The binder covered a mostly helical surface of its target, a DUF86 domain-containing protein, where a tyrosine and several nonpolar side chains lay among lysines and acidic residues. All structures and changes in binding described here were computed, not measured.

Target sequence: MNIDLEKIKQRVSDIIESIEEINKLTSMDEGEFWVDKRNIASLKYFLLQAIEALGSICVHICAKKLNRGVSSIGECIELLQKENIISLDLFVRLKKMIGFRNRLIHRYWEIDDKKVYEYAQKDLKDLYDFINEIKKLF

Starting 63-residue minibinder: MDREFLEFLADNARDAGRNEEEFGEMIANLANMYEKAGDPEDRITPEDIQFAMDYFKRLLAEQ

The binder met this surface with its first two helices and nearby loops. Each variant was made from, and compared with, the working design, meaning the best binder up to that point.

## Variant 1: N12→M

Binder N12, in helix 1, hydrogen-bonded to the backbone of target K9 and lay against target V12. With N12→M introduced, predicted affinity fell. Methionine touched both residues but lost the hydrogen bond, and polar contacts shifted elsewhere. Its long side chain may have fitted this spot poorly.

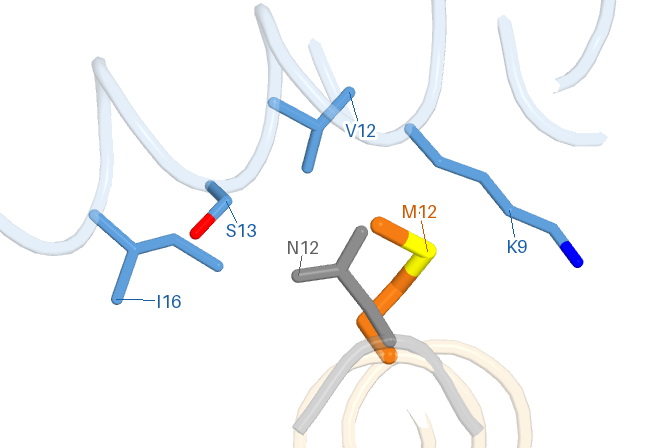
N12→M near target K9, V12, S13 and I16, with the old side chain gray, the new one orange and target residues blue. Dashes in these pictures mark polar contacts in a single prediction; only those that persist from model to model count as bonds in the text.

## Variant 2: Y34→L

Binder Y34, in helix 2, rested on target K125 and Y128 and hydrogen-bonded to D129. Following Y34→L, predicted binding was greatly reduced. No reliable bound arrangement emerged, perhaps because leucine lacked both the ring and the hydroxyl.

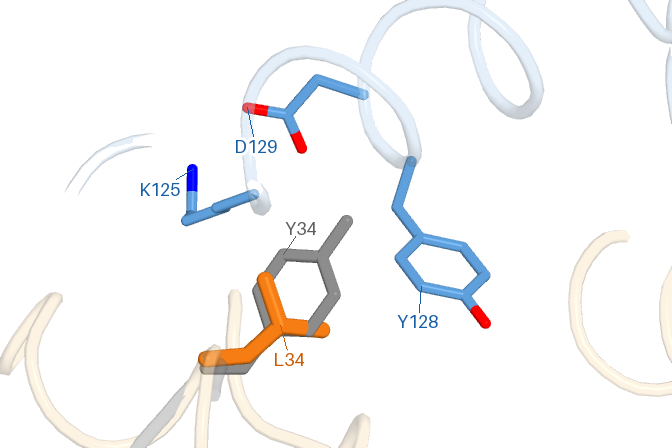
Y34→L overlaid on the earlier pose, with target K125, Y128 and D129.

## Variant 3: E4→R

Binder E4, in helix 1, only grazed target K135. E4→R sharply weakened modelled binding and left the binder's placement uncertain. A positive charge near the lysine may have been unfavorable, though so slight a contact hardly explained the size of the loss.

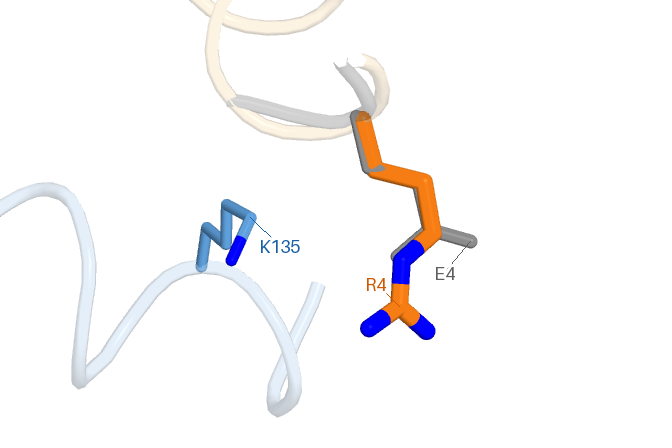
E4→R overlaid on the earlier pose, with target K135.

## Variant 4: D11→E/A37→Q

Binder D11, in helix 1, had no stable target contact, while A37, in helix 2, touched target K125. For the D11→E/A37→Q variant, predicted binding improved, and both replacements entered the working design. E11 still lacked a stable partner, Q37 reached target K122 as well as K125, and binder D42 lost its salt bridge to K125 and its proximity to the like-charged D129. Glutamine's reach may have helped, but neither replacement was tested alone.

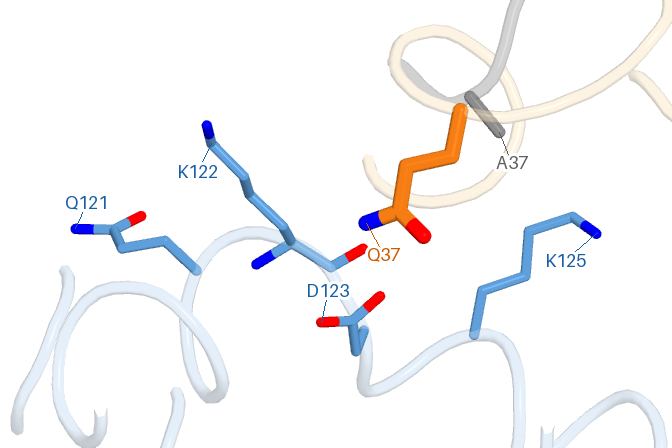
A37→Q with target Q121, K122, D123 and K125.

## Variant 5: E25→N

Binder E25, in helix 2, made only glancing contact with target E20. With E25→N, the binder was predicted to bind about as well as before, and the replacement was not kept. Asparagine was equally peripheral, suggesting that this position contributed little.

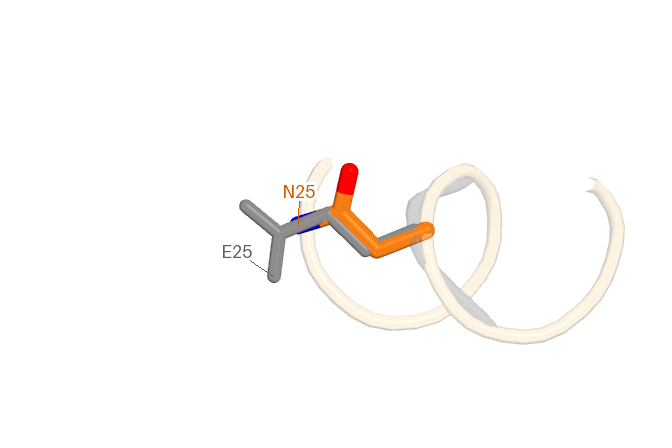
E25→N, with no target residue near enough to draw.

## Variant 6: Y34→I

Binder Y34 contacted target K125, Y128 and D129. With Y34→I introduced, computed affinity fell steeply, and the binder could not be placed with confidence. As with leucine, hydrophobicity alone apparently could not stand in for tyrosine's flat ring and hydrogen bond.

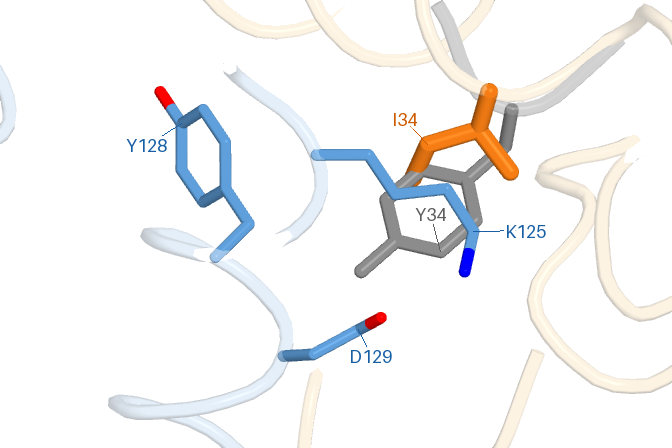
Y34→I overlaid on the earlier pose, with target K125, Y128 and D129.

## Variant 7: F5→Y

Binder F5, in helix 1, nestled against target Y128, I131, N132 and K135. Following F5→Y, predicted binding was reduced. Tyrosine traded packing against Y128 for a hydrogen bond to its backbone, which may not have repaid the cost of taking a hydroxyl out of water.

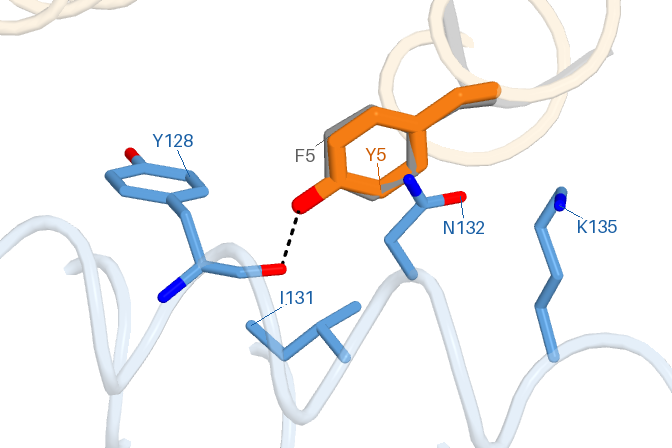
F5→Y with target Y128, I131, N132 and K135.

## Variant 8: R18→V/L30→T

Binder R18, in a loop, hydrogen-bonded to target S13, and L30, in helix 2, leaned on target Y128. R18→V/L30→T greatly weakened predicted binding, leaving no dependable model of the complex. Valine could not supply that hydrogen bond, and threonine offered less nonpolar surface, so either or both could have been responsible.

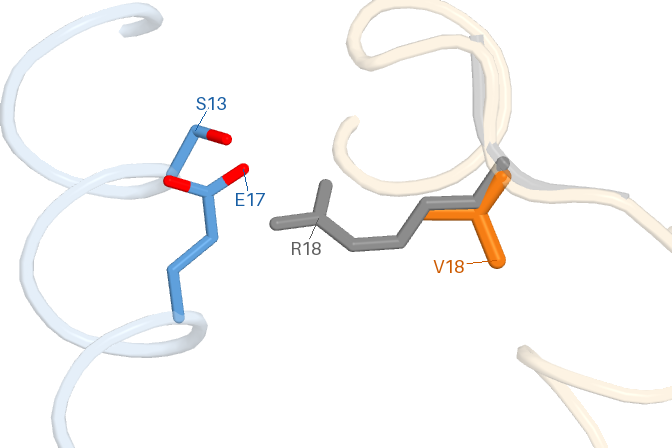
R18→V overlaid on the earlier pose, with target S13 and E17.

## Variant 9: N12→V

Binder N12 still contacted target V12 and the backbone of target K9. For the N12→V variant, modelled binding improved, and this became the working design. Valine sat against target K9, V12 and S13, while binder F8 gained packing and E11 a salt bridge with K9. Some contacts with target E20 and Y128 were lost. A compact nonpolar side chain seemed to fit better than asparagine or the longer methionine.

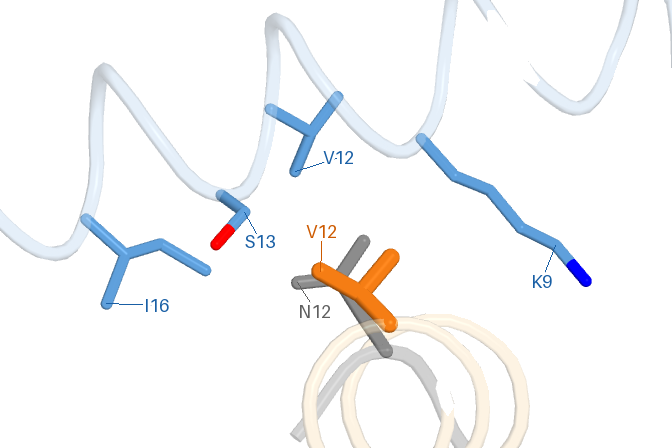
N12→V with target K9, V12, S13 and I16.

## Variant 10: L30→N

Binder L30 lay against target Y128. With L30→N, the binder ended up binding far worse in the prediction. Asparagine still touched Y128, but its polar amide was probably a poor substitute for leucine's hydrocarbon beside the ring.

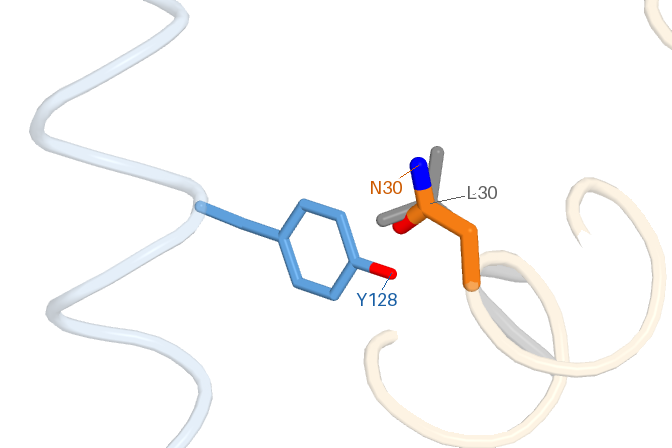
L30→N with target Y128.

## Variant 11: E11→V

Binder E11 now formed a salt bridge with target K9. With E11→V introduced, predicted affinity held steady, and the working design kept E11. Valine merely brushed K9, and binder R14 no longer sat near that like charge. Either the bridge was worth little or reduced repulsion offset its loss.

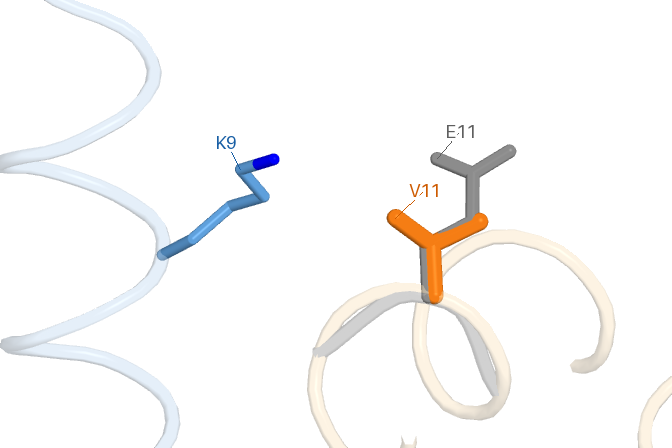
E11→V with target K9.

## Variant 12: F8→Y/R18→Y

Binder F8, in helix 1, sat among target K9, V12, I131, K135 and F138, while R18 now paired with target E20. Following F8→Y/R18→Y, computed binding was severely reduced, with no trustworthy pose. A hydroxyl in largely nonpolar surroundings and a lost salt bridge were both plausible causes, and could not be separated.

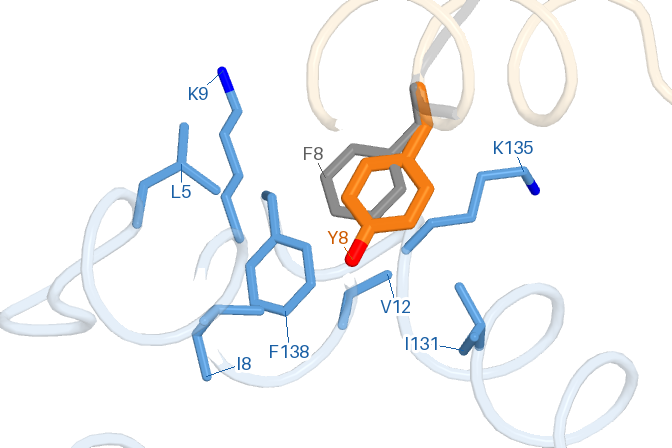
F8→Y overlaid on the earlier pose, with target residues including K9, V12, I131, K135 and F138.

## Variant 13: L9→T

Binder L9, in helix 1, only skimmed target I16, Y128 and I131. L9→T greatly weakened predicted binding. Threonine made no lasting target contact, but losing such light contacts did not readily explain the drop. Leucine may have supported the binder's own fold, and threonine generally suits helices less well.

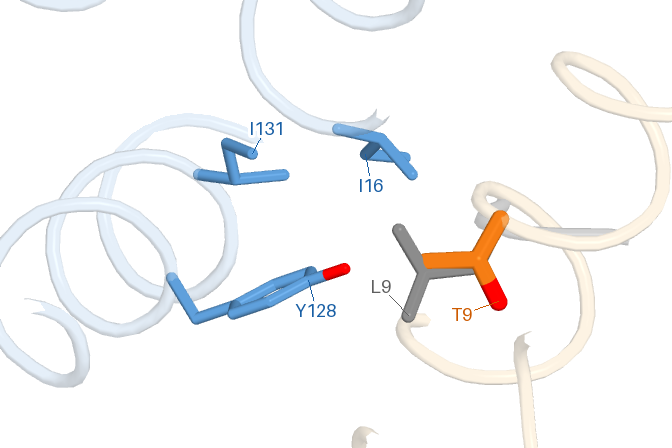
L9→T with target I16, Y128 and I131.

## Variant 14: M1→L/D2→E

At the binder's N-terminus, M1 grazed target N132 and D2 formed a salt bridge with target K135. For the M1→L/D2→E variant, predicted binding remained about the same, and neither replacement was kept. L1 still grazed N132, E2 had no stable partner, and binder F5 lost its packing against target Y128. The terminal salt bridge appeared dispensable.

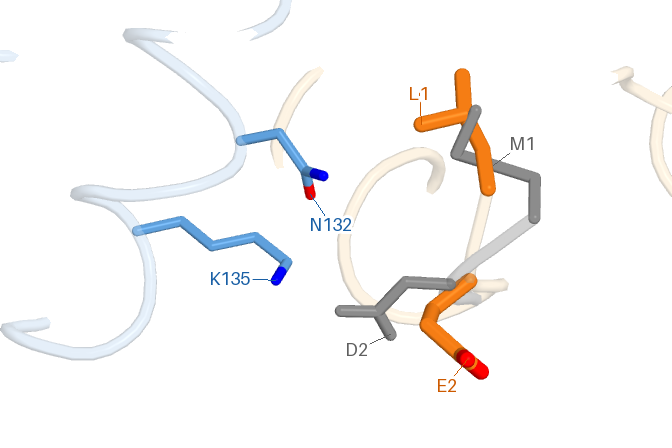
M1→L/D2→E with target N132 and K135.

## Variant 15: D2→F

Binder D2, the partner of target K135, was next replaced alone. With D2→F, the binder was expected to bind about as well as before, so D2 stayed. Phenylalanine found no consistent contact, again suggesting that the salt bridge added little.

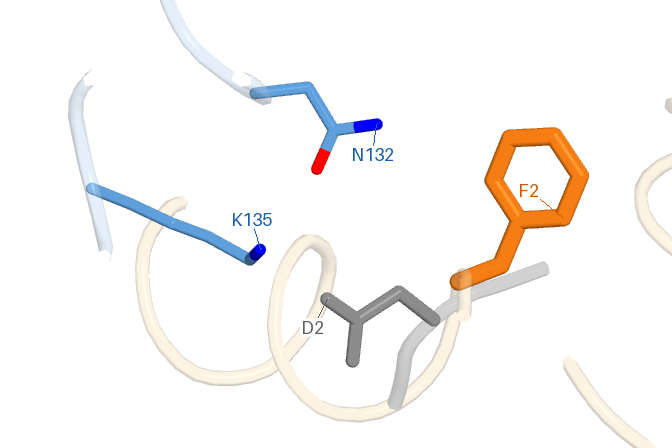
D2→F with target N132 and K135.

## Variant 16: V12→D

Binder V12 rested against target K9, V12 and S13. With V12→D introduced, predicted affinity plunged, and no convincing bound arrangement was found. Despite the nearby lysine, putting a charge against the target's valine probably cost too much in lost hydration.

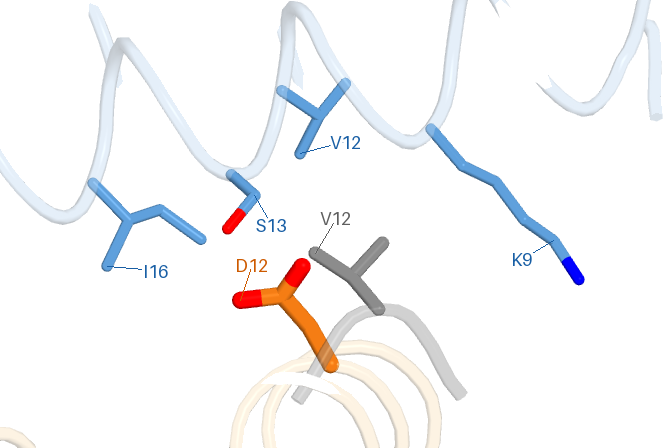
Binder V12→D overlaid on the earlier pose, with target K9, V12, S13 and I16.

## Variant 17: M33→V

Binder M33, in helix 2, lay against target L124, K125 and Y128. Following M33→V, predicted binding was enhanced, and the replacement was kept. Valine retained those partners, while binder N29 gained packing against target E20 and a hydrogen bond to N23, and binder Q37 settled against target Q121. The shorter side chain may have let the helix seat more closely.

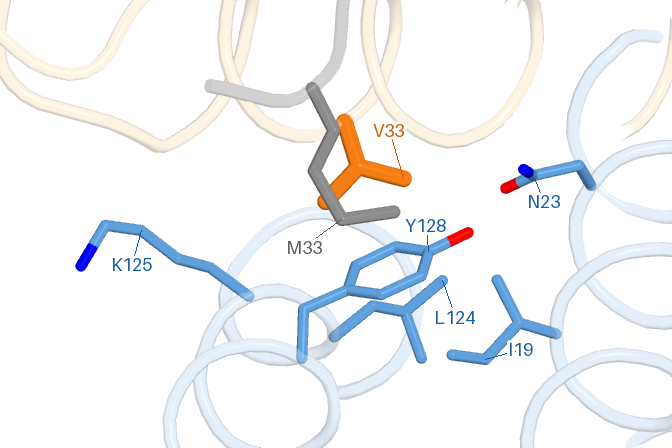
M33→V with target I19, N23, L124, K125 and Y128.

## What the predictions favored

The best design overall carried D11→E/N12→V/M33→V/A37→Q. Its interface was confidently modelled, and it was predicted to bind far better than the starting design.

Final sequence: MDREFLEFLAEVARDAGRNEEEFGEMIANLANVYEKQGDPEDRITPEDIQFAMDYFKRLLAEQ

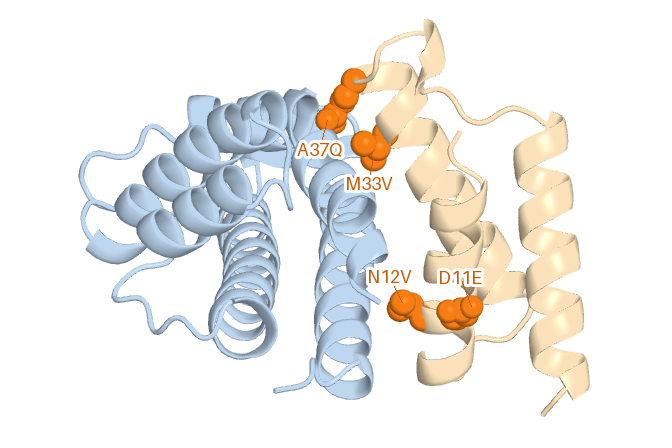
The final complex, with the target pale blue, the binder pale orange and side chains that differ from the start as orange spheres.

The predictions favored a nonpolar center, with binder F5 and F8 around target I131, and binder L30, V33 and Y34 against target Y128. Binder position 5 did better with phenylalanine than tyrosine, position 30 with leucine than asparagine, and position 34 with tyrosine than leucine or isoleucine. Compact valine was preferred at positions 12 and 33.

Around this center, binder Q37 hydrogen-bonded to the target backbone near Q121 and K125, and binder R18 paired with target E20, although these positions, like F8, were never changed alone. Binder positions 1, 2, 11 and 25 tolerated the replacements tried.

The predictions argued against methionine or aspartate at binder position 12, arginine at 4 and threonine at 9. Overall, they favored keeping the aromatic contacts, fitting small nonpolar side chains beside them, and avoiding new polar groups in the center of the interface.